# Fitting a minibinder to a DUF4268 protein

The surface this binder covers combines the side of a helix with neighboring strands and loops, and it presents aromatic, aliphatic and polar side chains. It belongs to a DUF4268 domain-containing protein from Bacillota, and the sequence shown may be just one domain. The binder is a helical protein of 85 residues.

Target sequence: MKEAHEEGNSFANVNPSKSNWISGFFGISGFKINCVANFDFAMVELYLGKVKKEENKKAFDMLIRYKDDIEKALGVSLVWSREDDMKTSKISYKLNNVSIKNETDWLQMAKFHAEWSKKFYDVIVPYLRNF

Starting binder: MSELARKALEEAAAKLGVSVEEVIAILQRAYEKERKEHGEYDPENPVKLSSLELFFLAYFFTMPGVSSPEELERAARESFRNMLQ

Predicted starting complex, target first:
């Protein structure tokens, strides 16, 4: 097993600590939807990462006022991570018990990314456009 | 290359109106550009994308805002940038 025991910072031929793959796609400047696949899970996250910390916290605090509406529309509970001691804030949803080490998991992980990135885009991102 | 990765590349190629070889070239070019900007590129020992990387990157065609080869390259570059940080 290459990645964990050699420790690195890239998924190609090095072993990043906990993450072997992060894909991001477009968003509003500084806000994007990331799709993560690693040894432990697949995840979709709304990443609030503008240069100014206070802008990220204001966006997070606005979104969380609608937490119940958002989670009801999505049909799931999300992880709401304000991260007060970090510049960024994140809102995420995981598919557990899958791993990039098992090729038989890859399709399920990719389908999770496709489904939930669209759901995040359709349900959550509109709140950011009206903010 | 695994059969899953090849099928994903074929689907991306069909959607984007290009060949599988062109999809692979787009993804490989994006990787090399970001490694070069991060100071990790060695032209004498280029790093090829694995089946894992090709599979997940090929699924970018299913994400919002990726409907052309240019948009695929942009999305791939952002992913590699996030990874190299």
């Amino acid at each position: 097993m290459k990645e964990a025991h050699e420790e690195g910072n890239s998924f190609a031929n090095v072993n990043p600590s906990k993450s072997n793959w992060i894909s991001g796609f477009f968003g509003i400047s500084g806000f994007k939807i990331n799709c993560v696949a690693n040894f432990d899970f697949a995840m979709v996250e709304l990443y609030l990462g503008k240069v100014k910390k206070e802008e990220n916290k204001k966006a997070f605090d606005m979104l969380i006022r609608y937490k119940d509406d958002i989670e009801k529309a999505l049909g799931v509970s999300l992880v709401w991570s304000r991260e007060d001691d970090m510049k960024t804030s994140k809102i995420s949803y995981k598919l557990n018990n899958v791993s990039i080490k098992n090729e038989t998991d890859w399709l399920q992980m990719a389908k999770f990314h496709a489904e939930w990135s669209k759901k995040f885009y359709d349900v959550i991102v509109p709140y950011l456009r009206n903010f | 290359m695994s059969e899953l990765a090849r099928k994903a590349l074929e689907e991306a190629a069909a959607k984007l109106g290009v060949s599988v070889e062109e999809v692979i070239a787009i993804l490989q070019r994006a990787y090399e550009k970001e490694r070069k900007e991060h100071g990790e590129y060695d032209p004498e020992n280029p790093v090829k994308l694995s089946s894992l990387e090709l599979f997940f990157l090929a699924y970018f065609f299913t994400m919002p805002g990726v409907s052309s080869p240019e948009e695929l390259e942009r999305a791939a570059r952002e992913s590699f940038r996030n990874m190299l940080q």

All structures and binding outcomes here are in silico predictions, with designs ranked by a model's score for the interface and nothing measured.

At the start, the binder's third helix lays S51, L52, F55, F56 and Y59 against the target region from I100 to H113, while binder E53 and F60 meet target F11 and S23. Binder S2 and L4 reach target E103, and binder V47, N82 and M83 touch target N13, K32 and W21, respectively.

Mutations are always in the binder. Each mutant is built on and compared with the reference, the best design so far, beginning with the starting binder.

## F80D

What happens when aspartate replaces a phenylalanine in the fourth helix?

Prediction: Computed binding is about the same, so the reference stays. F80 has no stable contact with the target, whereas D80 rests against target F25. The binder shifts, and its V47 and M83 leave target N13 and W21. These gains and losses may offset each other.

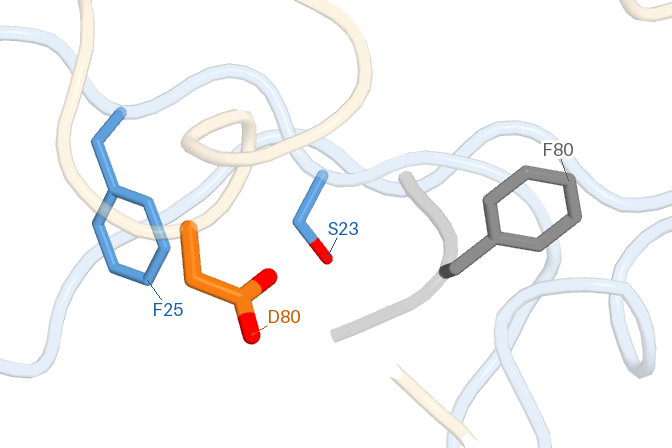
F80D near target S23 and F25, with the old binder laid onto the new pose; in the close-ups, old side chains are gray, new ones orange and target residues blue. Dashes in these pictures mark polar contacts in a single prediction; only those that persist from model to model count as bonds in the text.

## S2H + L4R

How does the binder fare with histidine and arginine near its N-terminus?

Prediction: Computed binding drops sharply, and the reference is kept. In the reference, S2 hydrogen-bonds to target E103 and L4 lies against the same residue. Arginine might seem a natural partner for that glutamate, but the model cannot place the mutant with confidence. The larger side chains may disturb the local fit, though neither can be singled out.

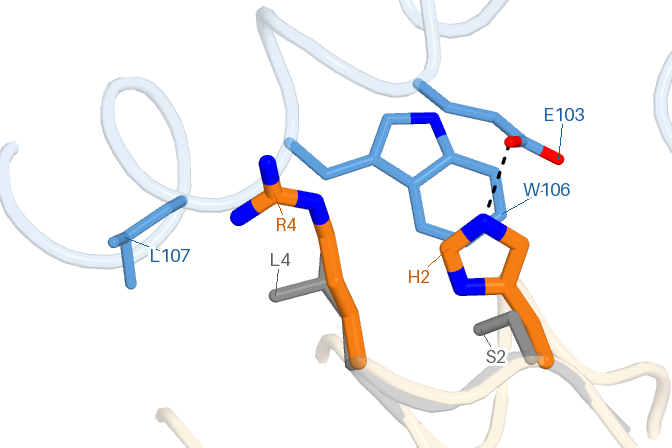
S2H + L4R with target E103, W106 and L107.

## F55S + F56Y

What follows from putting serine and tyrosine in place of adjacent phenylalanines?

Prediction: The mutant is far inferior by the score and is set aside. F55 covers target W106, L107 and A110, while F56 sits among target A37, W106, M109, A110 and H113. No reliable pose emerges for the mutant. Serine removes a ring and tyrosine brings a hydroxyl into largely nonpolar surroundings, so either could be costly.

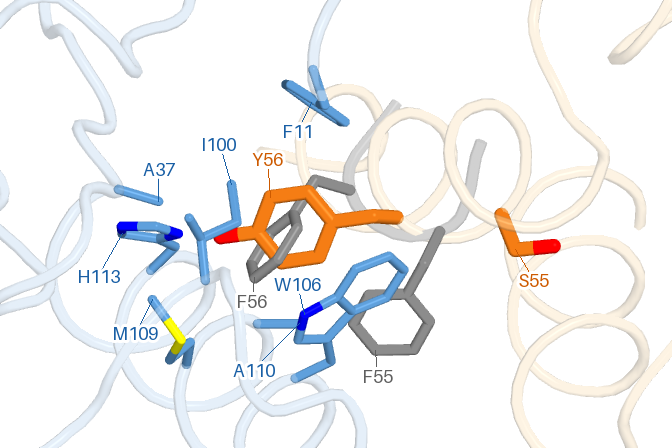
F55S + F56Y with target residues including A37, W106, M109, A110 and H113.

## S51Y

What does a tyrosine do at this site on the third helix?

Prediction: Computed binding goes down steeply, leaving the reference in place. S51 nestles against target W106, and with tyrosine there the model finds no convincing way to dock the binder. This mutation comes alone, so it accounts for the loss. A plausible reason is that a large ring has no room beside the tryptophan.

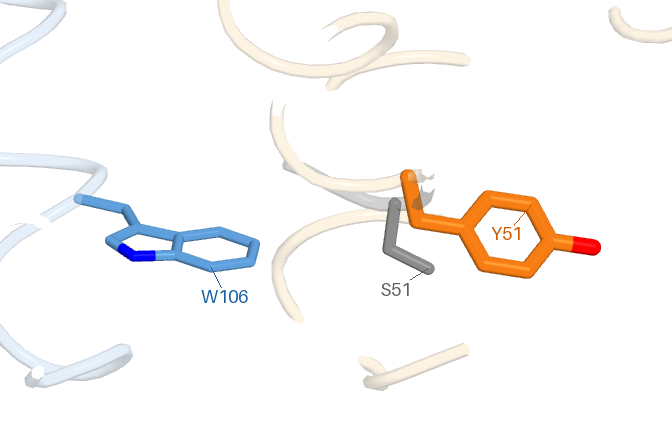
S51Y beside target W106.

## E53I + F56V

How do two branched, nonpolar side chains perform on the third helix?

Prediction: By the score, this pair is much inferior, and it is dropped. E53 normally leans on target F11, and F56 reaches across from target A37 to H113. The mutant's placement is uncertain. Valine probably cannot fill the space of the ring, and both new residues branch at the beta carbon, which helices tend to disfavor.

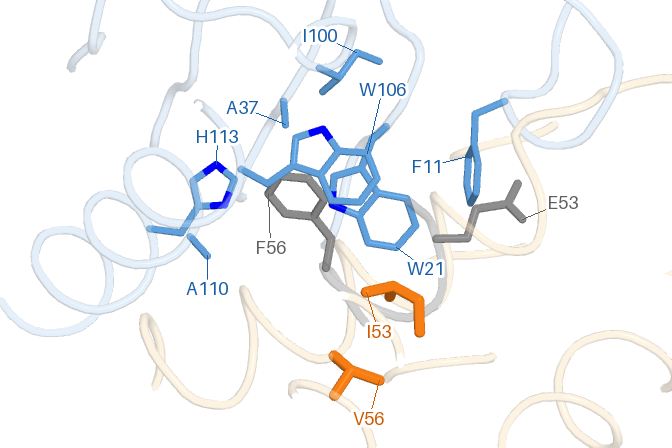
E53I + F56V laid onto the earlier design's pose, with target residues including F11, A37, W106 and H113.

## E53L + E78Y

What is the effect of exchanging two glutamates for leucine and tyrosine?

Prediction: A large fall in computed binding leaves the reference unchanged. E53 contacts target F11, while E78 only grazes target G24 and F25. Nonpolar surface might seem to suit those aromatic neighbors, yet the mutant has no dependable pose. The glutamates' polarity may matter, but the old contacts do not settle the cause.

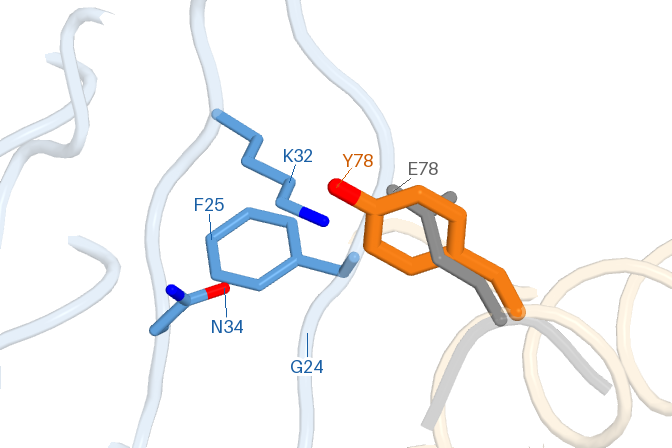
E78Y laid onto the earlier design's pose, near target G24, F25, K32 and N34.

## V47K + M63E

How does the design respond when two nonpolar residues become charged?

Prediction: Computed binding goes up, and this mutant becomes the reference. V47, in a loop, lies against target N13, and M63 brushes target S117. After a shift in pose, neither K47 nor E63 keeps a stable contact. Charged side chains may suit these peripheral sites, but their contacts explain neither the gain nor which mutation supplies it.

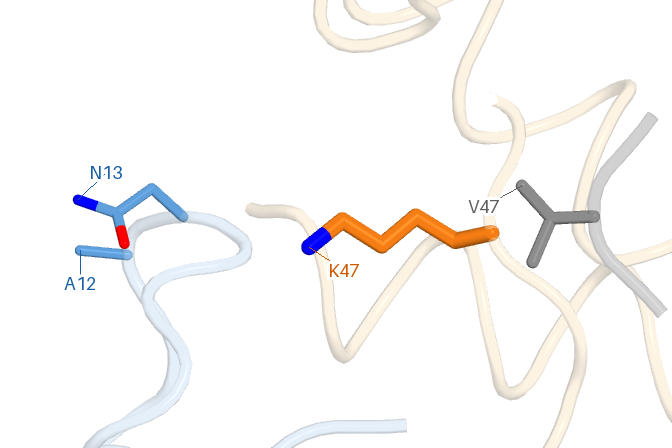
V47K with target A12 and N13.

## S2N + S79V

What comes of replacing serines near opposite ends of the binder?

Prediction: The mutant is inferior by the score and is not retained. N2 keeps the hydrogen bond to target E103 and adds packing against E103 and W106. V79 skims target N20, where S79 has no lasting contact. However, the binder moves, and its F60 loses target W21 and C35. That loss may outweigh the local gains.

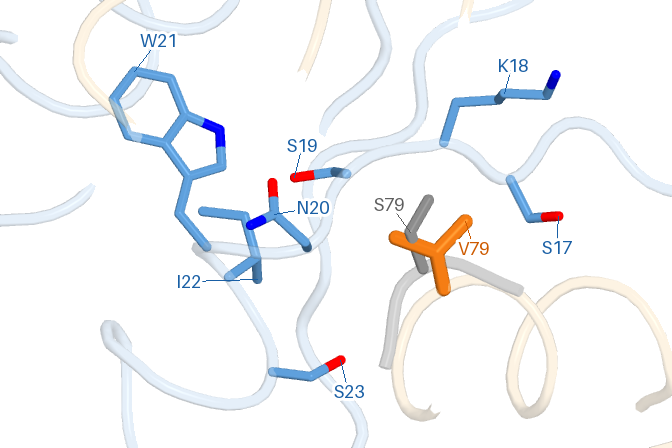
S79V near the target stretch from S17 to S23.

## F55Y + E78K

What happens when a ring gains a hydroxyl and a glutamate becomes lysine?

Prediction: Computed binding falls a long way, so the reference holds. Y55 keeps target W106 and L107 and hydrogen-bonds to the L107 backbone, but loses F55's contact with target A110. Position 78 trades a faint touch on target G24 for faint ones on S23 and F25, and binder L57 picks up target I22 in the shifted pose. The hydroxyl may unseat the ring, although the charge reversal could also be responsible.

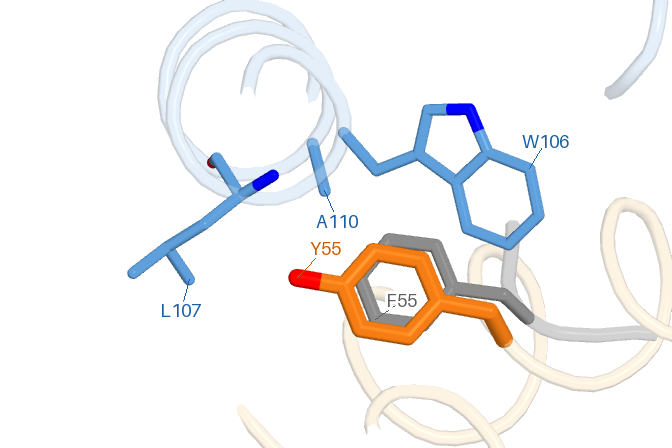
F55Y with target W106, L107 and A110.

## E53Q + Y59W

How do a neutral amide and a larger ring compare with the residues they replace?

Prediction: They are inferior by the score, and neither is kept. W59 meets target L107, A110 and K111 just as Y59 does, so its size brings no new partner. Q53 gives up E53's slight contact with target K2, and binder F60 leaves target W21 as the pose moves. Lost charge or added bulk could each contribute.

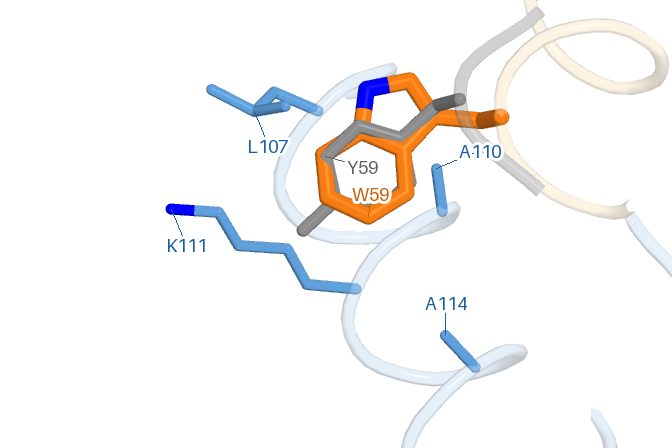
Y59W with target L107, A110, K111 and A114.

## A12L + E40D

What results from a larger side chain in the first helix and a shorter one in a loop?

Prediction: Computed binding rises, making this the new reference. Neither binder position has a stable contact with the target, before or after. The pose does shift, so an indirect effect through the binder's own shape is possible, but the contacts offer no explanation.

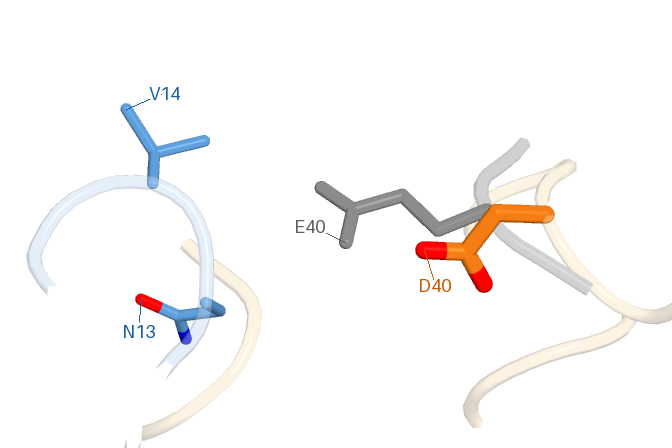
E40D with target N13 and V14.

## F55W + F56L

How does the phenylalanine pair fare with one side chain enlarged and the other reduced?

Prediction: Computed binding goes down heavily, and the reference stands. F55 still covers target W106, L107 and A110, and F56 here reaches target F11 and W21 as well as its earlier partners. The mutant cannot be docked with confidence. Both replacements are hydrophobic, which suggests that shape matters at one or both sites.

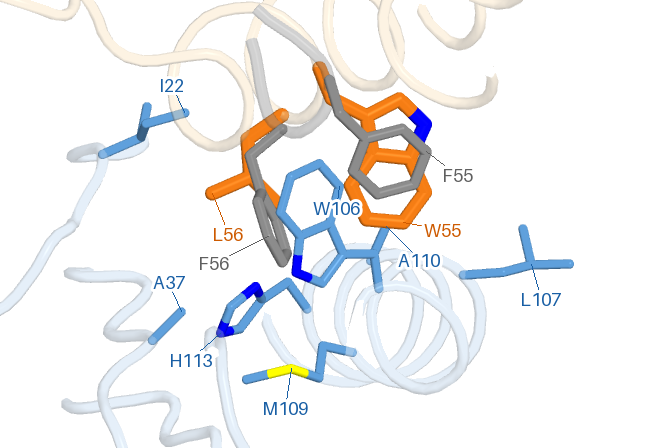
F55W + F56L with target residues including A37, W106, L107, A110 and H113.

## S79V

What does this valine do on its own?

Prediction: The score shows essentially no change, and serine stays. V79 settles against target I22, where S79 only brushes target W21, while binder L57 loses W21 in the altered pose. This hints that S2N causes the earlier decline with S2N + S79V, though the reference differs between the two tests.

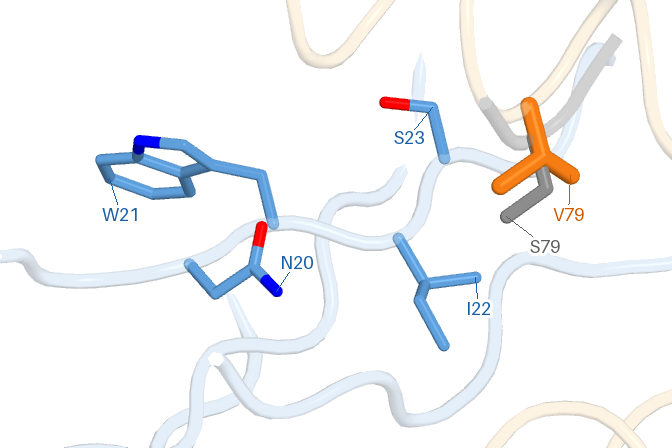
S79V with target N20, W21, I22 and S23.

## L52A + S79M

What follows from shortening a leucine and lengthening a serine?

Prediction: Computed binding holds roughly level, so the reference is unchanged. A52 retains L52's contacts with target F11 and W106 but cannot reach I100, and M79 makes no lasting contact. As the pose adjusts, binder S2 meets target W106 and the backbone of binder N82 hydrogen-bonds to target K32. These additions may compensate for the shorter side chain.

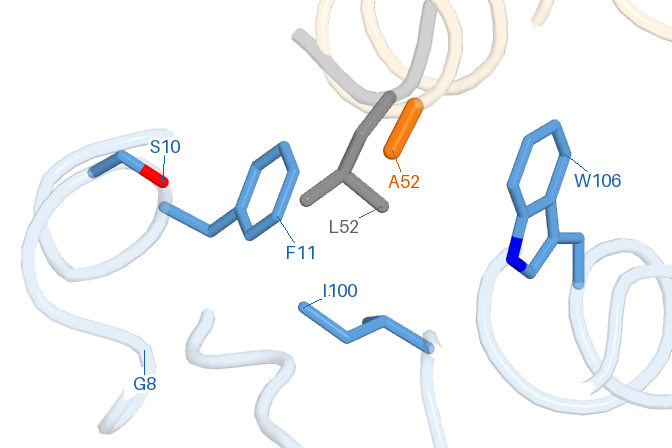
L52A with target G8, S10, F11, I100 and W106.

## R35K + D40E

How does the binder respond to two swaps that preserve charge?

Prediction: The mutant is about equal by the score and is not adopted. Neither site holds a contact with the target in either design. With a shift in pose, binder N82 gains target F25 and a backbone hydrogen bond to target K32, while binder L57 loses target W21. Restoring E40 at no clear cost points toward A12L for the earlier gain, although R35K clouds the comparison.

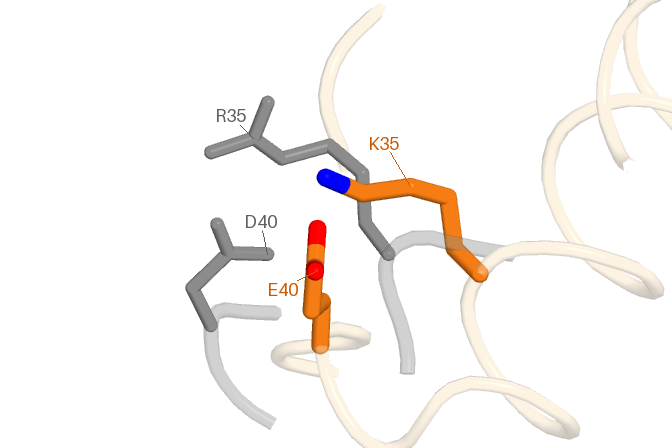
R35K + D40E, with no target residue close enough to be drawn.

## P64M

What happens when methionine replaces a proline in the third helix?

Prediction: Computed binding goes up, and the mutant takes over as the reference. P64 has no stable target contact, whereas M64 lies against target A114 and K118. In the new pose, binder F60 gains target S117 and the backbone of binder E63 hydrogen-bonds to target K118, though binder L57 leaves target W21. Methionine's flexible, nonpolar chain probably extends the interface along the target helix, and removing proline may also steady the binder's helix.

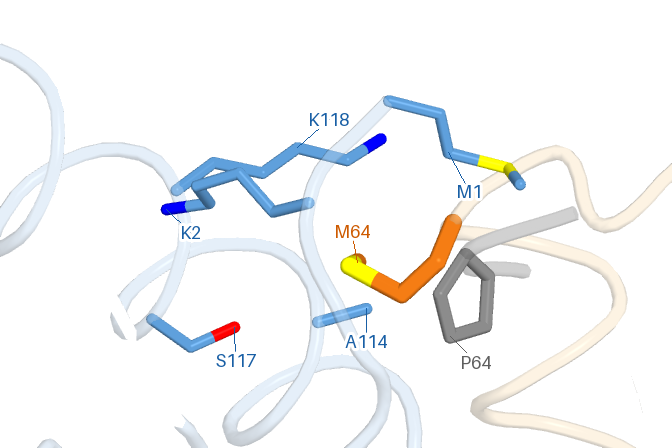
P64M with target A114, S117 and K118, along with target M1 and K2.

## F55V + S79W

What is the effect of removing a ring from the third helix and adding one to the fourth?

Prediction: The mutant is far inferior by the score, so the reference remains. V55 keeps target W106 but loses L107 and A110. W79 meets target F11, giving up S79's hydrogen bond to the backbone of target S23. The binder moves, and its L4, F60 and N82 lose target W106, S117 and K32, respectively. Too little bulk at 55, too much at 79, or both may be responsible.

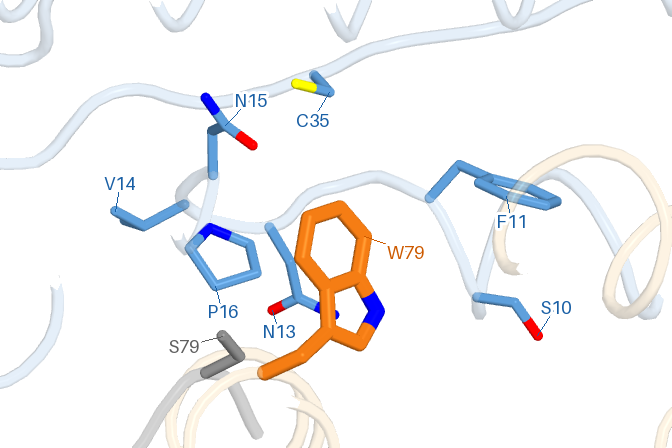
S79W with target residues including S10, F11, N13 and C35.

## The resulting design

The best design overall carries V47K + M63E + A12L + E40D + P64M. Its computed binding is far above that of the starting binder, and its interface is predicted with confidence.

Final binder: MSELARKALEELAAKLGVSVEEVIAILQRAYEKERKEHGDYDPENPKKLSSLELFFLAYFFTEMGVSSPEELERAARESFRNMLQ

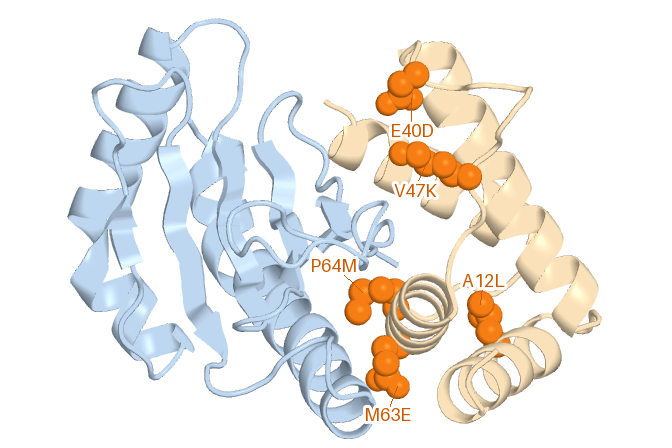
The whole final complex, with the target pale blue, the binder pale orange and side chains that differ from the start as orange spheres.

## What this target wants

The predictions favor a binder helix laid along the target from W106 to K118. At its center, F55 covers target W106, L107 and A110, and F56 spans target A37, W106, M109, A110 and H113. Every mutant altering either phenylalanine has much lower computed binding, although each carries two mutations. Beside them, the model prefers small serine to tyrosine at binder position 51, while position 52 appears to accept leucine or alanine.

Farther along, binder Y59 covers target L107, A110 and K111, and binder F60 meets target C35, H113 and S117. Methionine at binder position 64, reaching target A114 and K118, is the one improvement traced to a single mutation.

Around the rim, the predictions favor keeping binder S2 and L4 by target E103, and binder E53, which in the final design touches target N9 and F11 and hydrogen-bonds to the S10 backbone. Binder E78, S79 and N82 meet target F25, S23 and K32, with some latitude at 79, and charged residues suit binder positions 47 and 63 as a pair.

The modelled results argue against bulk at binder position 51, against reshaping the phenylalanine pair and, less directly, against removing the charge at 53. They also caution against judging a mutation by its new contacts alone, since the whole binder can shift and lose others.